# Side-chain swaps in a minibinder against a GST N-terminal domain protein

The surface covered by the binder consists of one short helix and the loops around it, on a GST N-terminal domain-containing protein from Actinomycetota. A 77-residue minibinder lays its third helix across this patch, while the end of its second helix and the following loop meet one edge.

Target sequence: MPDRIMYVKPACPYCEGMRERLQGEGLDWEERDATTRPDWREELFSHSPRGVVPTVVEADGGVTVGLDGHG

Starting binder: DLEELLKLLKELAEKFDSKDFEEFEKILYKAESEFEKKFKNIDYDDFSDEEEKLYRLFMNIKFDYILYYEREIKKLN

Structure prediction before any mutation:
Amino acid sequence: MPDRIMYVKPACPYCEGMRERLQGEGLDWEERDATTRPDWREELFSHSPRGVVPTVVEADGGVTVGLDGHG
Amino acid sequence: DLEELLKLLKELAEKFDSKDFEEFEKILYKAESEFEKKFKNIDYDDFSDEEEKLYRLFMNIKFDYILYYEREIKKLN
């Protein structure tokens, strides 16, 4: 089970910025593209009601919406 | 008002179905402006049920278009 999940969409500059941040911190994550799967889109909305991507969900349930609030 | 937003969303759905993506994108630009004006300064927790439904419908339309664009339209260019 991945410890960290990032919800994304194609052609998303802030998603790319979050990838760079997570890589720079030496962290692992799984990506879930909210455009391709309705169940992943509903998961995104449960954590990020406005559907903002990127949205990162930590194993402990912590949620970060956007890259520094941007998405 | 909400009736105007719903009208824009219906037009988006119609243009998507007819594959008139030039017109779809014109309407999308207007819809993004109108949704931002309505919702930018309202906390999501304060949305009415109808506002939430309209906002979610708009987001679903956008996500569906992004997927279609990446799979179908991008190939044509």

The target's helix presents R41, E42, L44 and F45. Its loops add K9 and P10, the stretch A34, T35 and T36, and the stretch P49, R50 and G51.

All structures and outcomes here are computed, with each swap judged by how a predictive model rates the interface. Swaps are always in the binder, and each variant is built on and compared with the incumbent, the best design so far.

## F47I

F47I seems to diminish affinity sharply. The binder's F47 sits in the loop before helix 3 and only grazes target R50, yet with isoleucine there the model cannot place the binder reliably. So faint a contact hardly explains the result, though the ring may help hold the loop in shape. The starting design remains the incumbent.

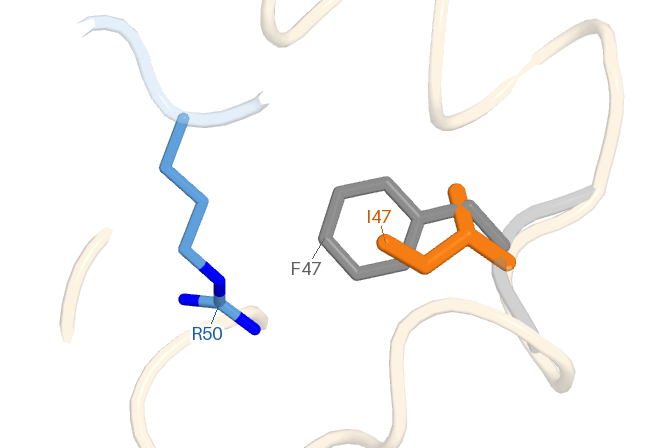
F47I laid onto the earlier pose near target R50, with the old side chain in gray, the new one in orange and target residues in blue. Throughout, dashed lines are the polar contacts of just the one model drawn; the text counts only contacts that most of the models share.

## I42W and M59Y

Carrying I42W and M59Y, the design is probably a much weaker binder than the incumbent. The binder's loop residue I42 makes a backbone hydrogen bond to target R50, and its M59, in helix 3, lies against target F45 and G51. The variant has no dependable docked position. Either larger ring could crowd the interface, but their effects cannot be separated, and both are dropped.

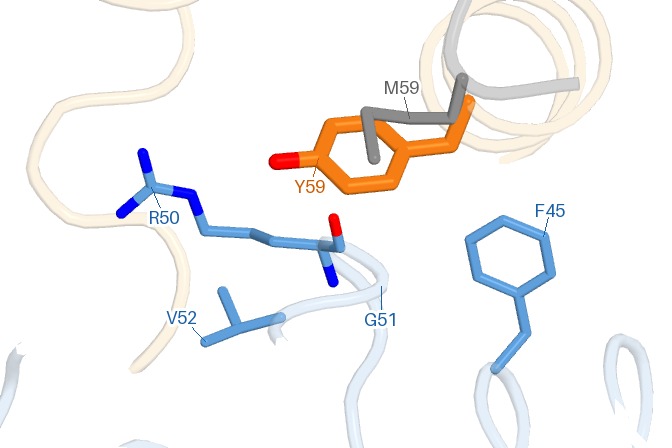
The M59Y swap beside target F45, R50, G51 and V52.

## D64N

From what the model says, D64N likely diminishes binding severely. In helix 3, the binder's D64 forms a salt bridge with target R41, and with asparagine the binding mode becomes uncertain. The amide is close to aspartate in size but neutral, which points to charge as the important feature. D64 stays.

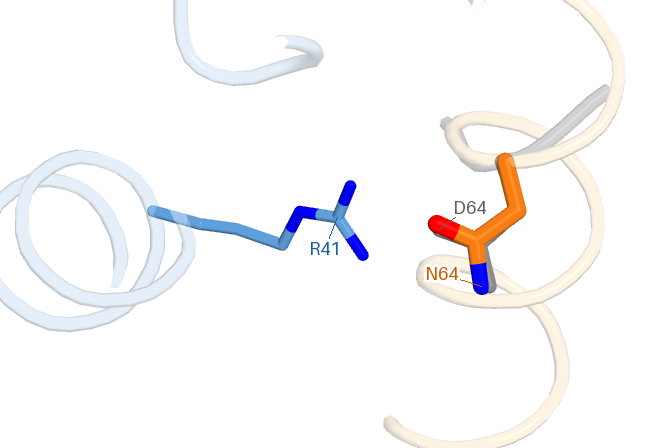
D64N laid onto the earlier pose, next to target R41.

## L67D

With L67D, binding is expected to increase relative to the incumbent. Leucine and aspartate at this helix 3 position both rest against target T35 and T36, while the binder's F63 loses its contact with target K9. A small polar side chain may suit the threonine hydroxyls better than leucine does, although no new hydrogen bond appears. This variant becomes the incumbent.

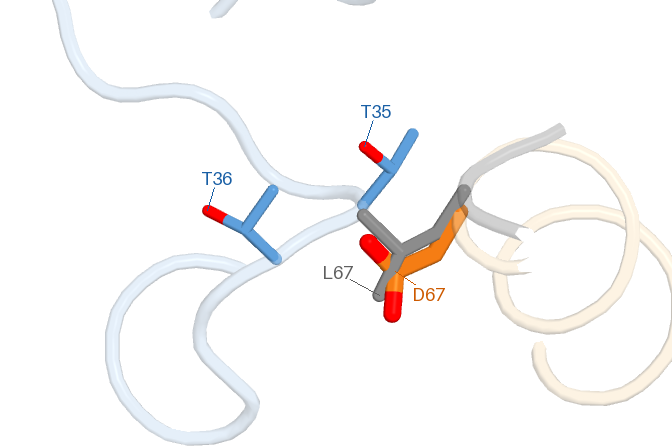
L67D against target T35 and T36.

## F63L

F63L seems to reduce affinity greatly. From helix 3, the binder's F63 reaches target A34, T35, R41 and L44, spanning a loop and the helix. With leucine, the model finds no convincing placement. Leucine is still hydrophobic, so the site probably needs the ring's breadth as well. The swap is discarded.

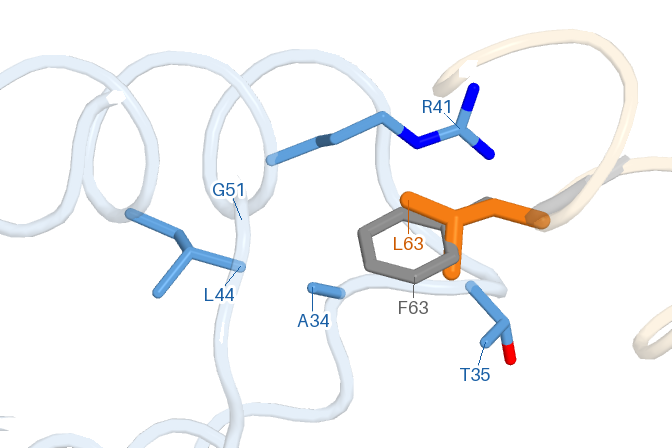
F63L laid onto the earlier pose among target A34, T35, R41, L44 and G51.

## M59K

Carrying M59K, the design probably binds about as well as the incumbent. Lysine keeps methionine's contacts with target F45 and G51 and adds a hydrogen bond to the G51 backbone. Its long hydrocarbon stem can plausibly stand in for methionine, while the new bond may only repay the cost of drawing a charge out of water. The incumbent keeps M59.

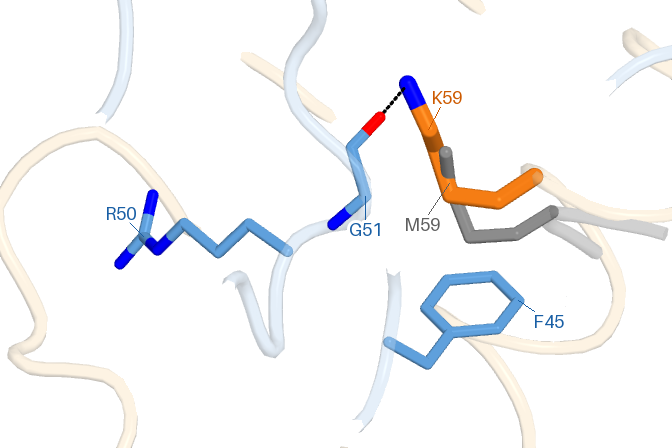
M59K beside target F45, R50 and G51.

## Y44R

The model suggests that Y44R weakens binding heavily. The binder's loop residue Y44 leans on target P49, and the arginine variant cannot be docked with any certainty. Aromatic faces pair well with proline rings. Arginine gives up that pairing and brings a positive charge near target R50, and either could account for the loss. It is not kept.

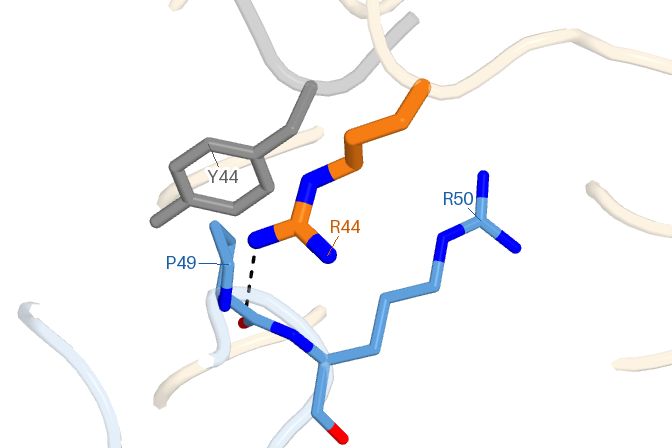
Y44R near target P49 and R50.

## Y44F and E52K

Once Y44F and E52K are made together, binding is expected to rise above the incumbent's. Phenylalanine covers target P49 as tyrosine does, so that contact needs no hydroxyl. The binder's position 52, in helix 3, has no lasting contact with the target as either glutamate or lysine. The contacts do not explain the gain, and neither swap can be credited alone. Both enter the new incumbent.

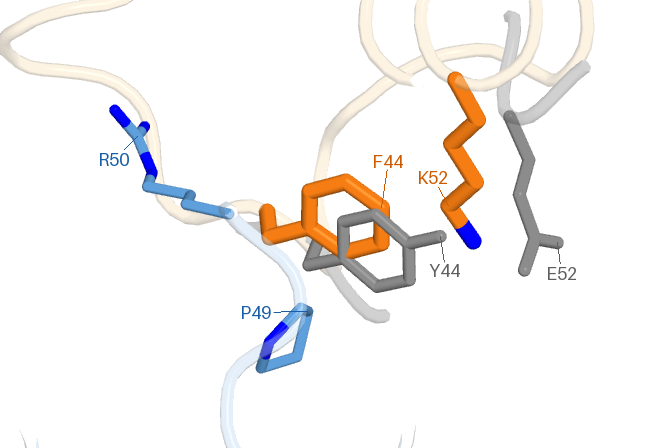
Y44F and E52K, shown with target P49 and R50.

## F63L on the Y44F and E52K background

F63L again seems to cut affinity steeply. This time the model does place the binder, and leucine touches target T35 and R41 but misses A34 and L44, which phenylalanine reaches. This supports the idea that the smaller side chain leaves the site underfilled. F63 is retained.

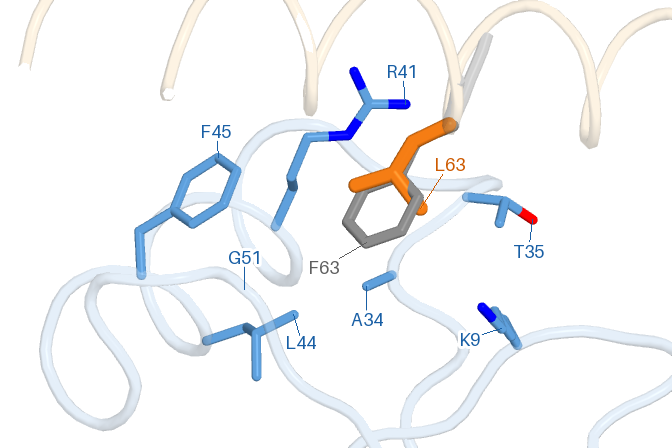
F63L among target A34, T35, R41, L44 and their neighbours.

## M59K and F63L

With both M59K and F63L, the design is probably a far weaker binder than the incumbent. No trustworthy complex emerges to show whether lysine still meets target F45 and G51, or leucine the site around target R41. The earlier single swaps make F63L the likely cause, and lysine one helical turn away offers no rescue. Neither is adopted.

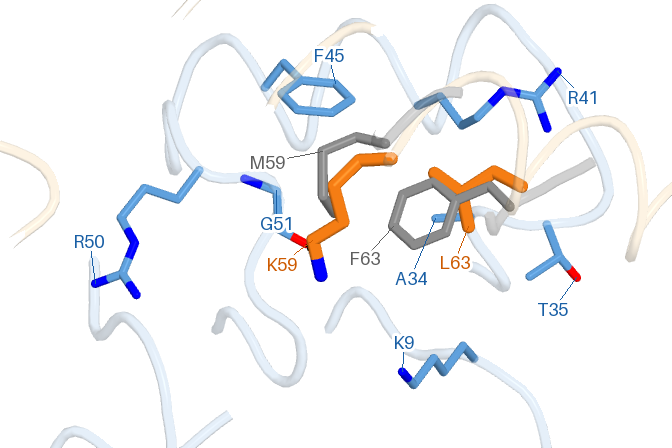
F63L and M59K with target A34, T35, R41, F45 and G51.

## D64Q

According to the model, D64Q likely impairs binding by a wide margin. The salt bridge from the binder's D64 to target R41 gives way to a glancing contact. Both neutral amides, the short and the long, fare badly here, which strengthens the inference that the negative charge matters. The incumbent is unchanged.

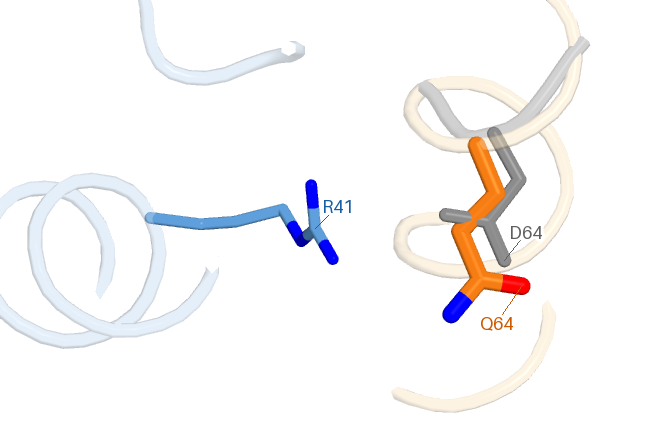
D64Q next to target R41.

## K40G

With K40G, binding is expected to stay level with the incumbent. This binder loop position only brushes target R50, as either lysine or glycine. The side chain apparently contributes little, and the loop seems to tolerate glycine's flexibility. With nothing gained, K40 stays.

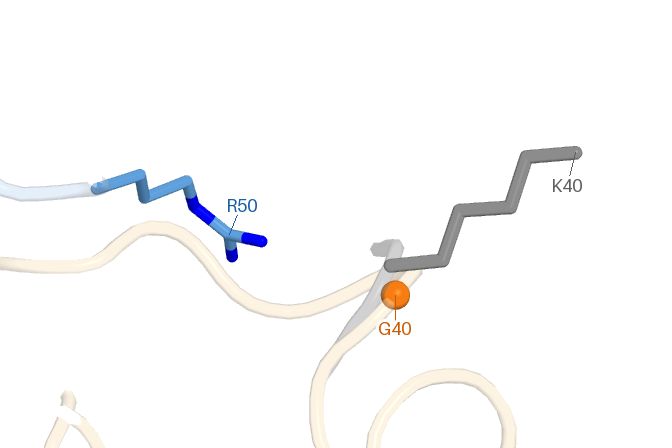
K40G near target R50.

## F63N

F63N seems to lower affinity drastically. The ring's contacts with target A34, T35, R41 and L44 give way to an interface the model cannot settle. Asparagine is polar and, like leucine, smaller than phenylalanine, so both results fit a need for a broad nonpolar face. The swap is set aside.

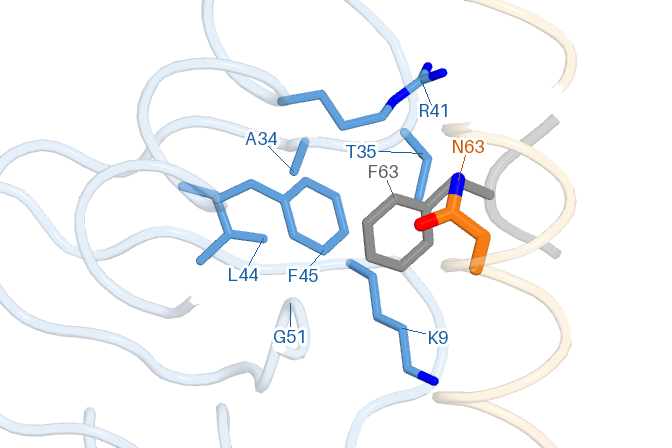
F63N amid target A34, T35, R41, L44 and nearby residues.

## R71F

Carrying R71F, the design is probably a weaker binder than the incumbent. The binder's R71, late in helix 3, skims target T36, whereas phenylalanine makes no persistent contact. The lost contact is too slight to explain much, but a ring with nothing to cover may suit this rim less well than a water-friendly arginine. R71 remains.

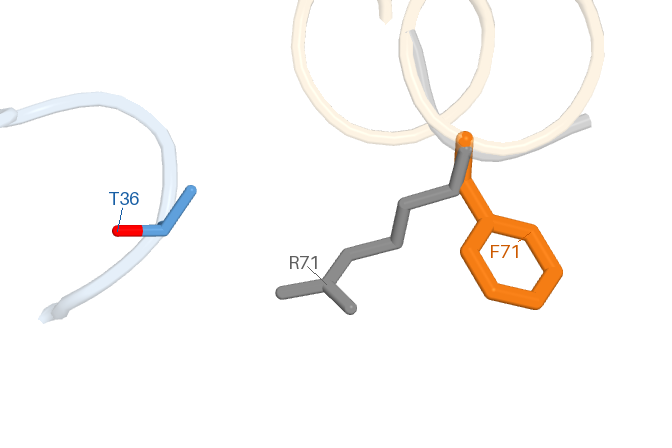
R71F near target T36.

## F35V

From what the model says, F35V likely enhances binding. Neither residue at this position in the binder's helix 2 touches the target consistently, but the binder's Y55 gains a hydrogen bond to the backbone of target R50. The effect looks indirect: a smaller side chain may let the binder's helices settle so that Y55 is better placed. The variant takes over as incumbent.

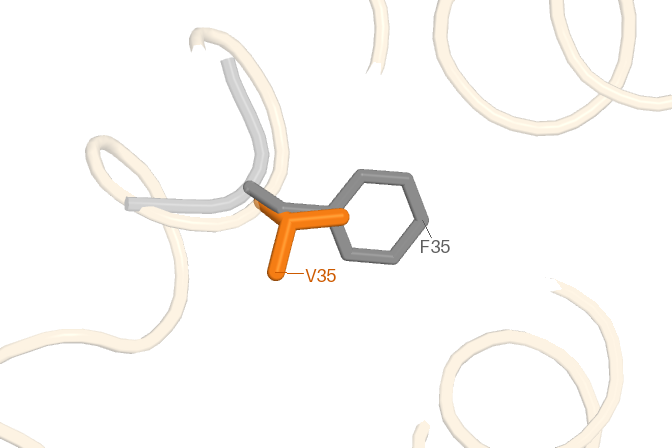
F35V, with no target residue close enough to be drawn.

## F39E

Once F39E is introduced, binding is expected to fall relative to the incumbent. At the end of the binder's helix 2, F39's backbone hydrogen bond to target R50 is replaced by a salt bridge from glutamate, and binder F44 also meets R50. However, binder I42 loses its backbone bond to R50, binder R56 its salt bridge with target E42, and binder F63 its contact with target A34. The new charge pair seems to come at the price of the wider fit, and F39 is kept.

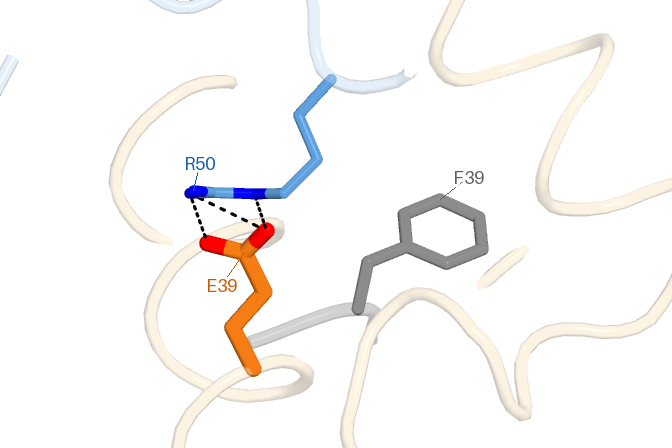
F39E beside target R50.

## Y55R

Y55R seems to diminish affinity substantially, by a large margin. The binder's Y55, in helix 3, both lies along target R50 and hydrogen bonds to its backbone. With arginine, the predicted arrangement is unreliable. Replacing an aromatic neighbour of R50 with a like charge plausibly removes support and adds repulsion. Y55 stays.

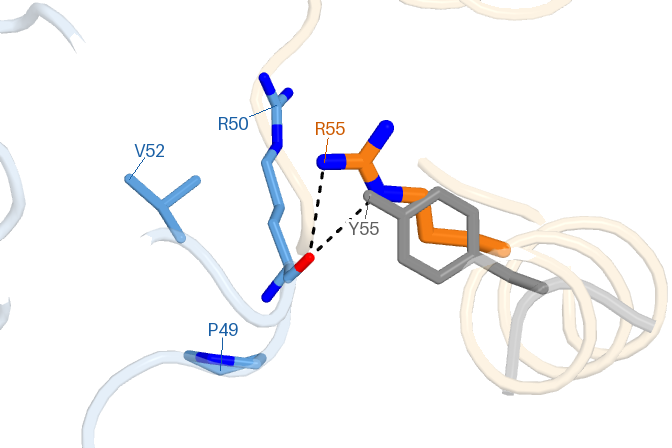
Y55R with target P49, R50 and V52.

## F44Y

Carrying F44Y, the design is probably no different a binder from the incumbent. Restoring the hydroxyl leaves the ring against target P49. This hints that the earlier paired gain owes more to E52K than to Y44F, though F35V has since changed the background and E52K is never tested alone. F44 is retained.

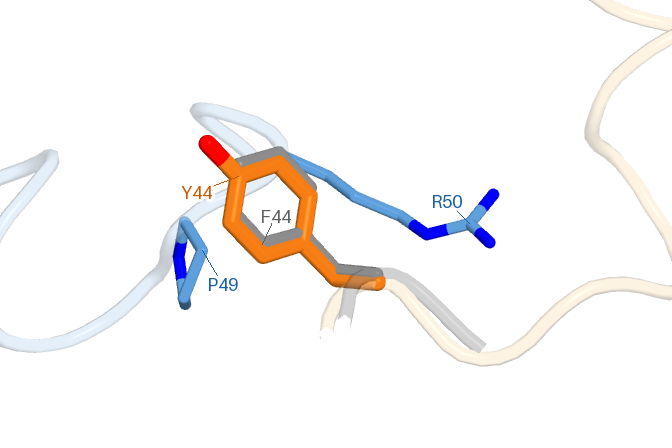
F44Y beside target P49 and R50.

## M59K and I66D

The model indicates that M59K with I66D likely weakens binding. Lysine keeps the contacts with target F45 and G51. In helix 3, the binder's I66 rests on target P10 and T35, and aspartate trades those contacts for a salt bridge with target K9. Binder F63 gains contact with target F45, but binder Y55 loses its hydrogen bond to the R50 backbone. Since M59K alone is neutral on an earlier background, I66D is the likelier cause, though it is not isolated. Neither swap is kept.

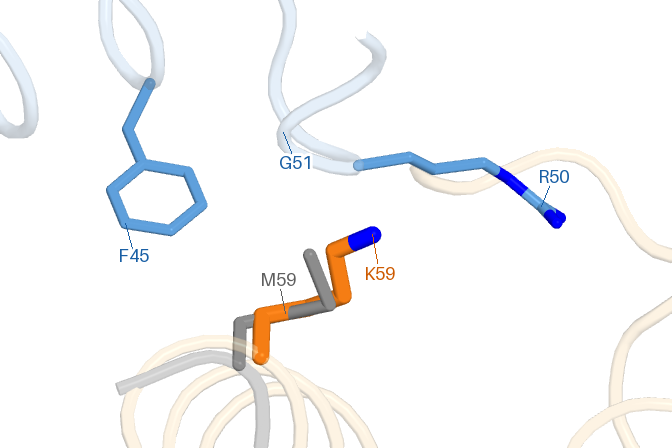
M59K near target F45, R50 and G51.

## The resulting design

The best design carries F35V, Y44F, E52K and L67D. It is predicted to bind far better than the starting design, and its interface is modelled with confidence.

Final binder: DLEELLKLLKELAEKFDSKDFEEFEKILYKAESEVEKKFKNIDFDDFSDEEKKLYRLFMNIKFDYIDYYEREIKKLN

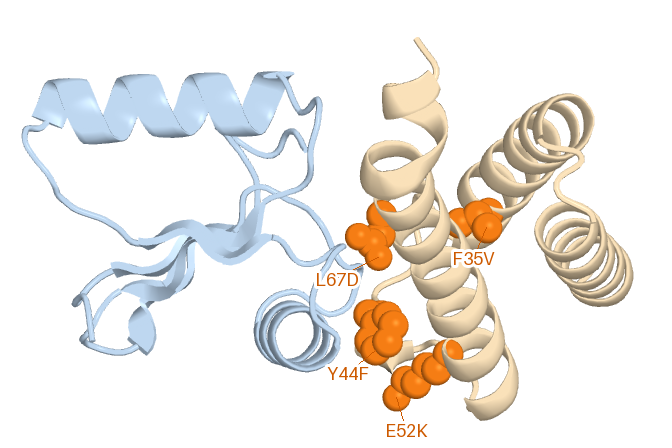
The whole final complex, with the target in pale blue, the binder in pale orange and the side chains that differ from the start as orange spheres.

## What this target wants from a binder

The predictions favor a broad aromatic side chain at binder position 63, spanning target A34, T35, R41 and L44, beside a negative charge at 64 for target R41. Smaller residues at 63 and neutral amides at 64 are best avoided. The binder's N60 hydrogen bond to target R41 and R56 salt bridge with target E42 complete this region, though neither is tested by a swap. Against target F45 and G51, binder position 59 accepts a long, flexible methionine or lysine.

Around target P49 and R50, the predictions favor rings and backbone hydrogen bonds: phenylalanine or tyrosine at binder position 44, phenylalanine at 39 and 47, and tyrosine at 55, with the backbone bonds from 39 and 42 preserved. Arginine at 44 or 55 is strongly disfavored.

Toward target P10, T35 and T36, the modelled preference is for aspartate at binder position 67, arginine over phenylalanine at 71 and, more tentatively, nonpolar isoleucine at 66. Away from the interface, valine at 35 is favored, and lysine at 52 may help. A new salt bridge is no assurance of progress: the variants that add one, to target R50 or K9, lose other contacts and are predicted to bind more weakly.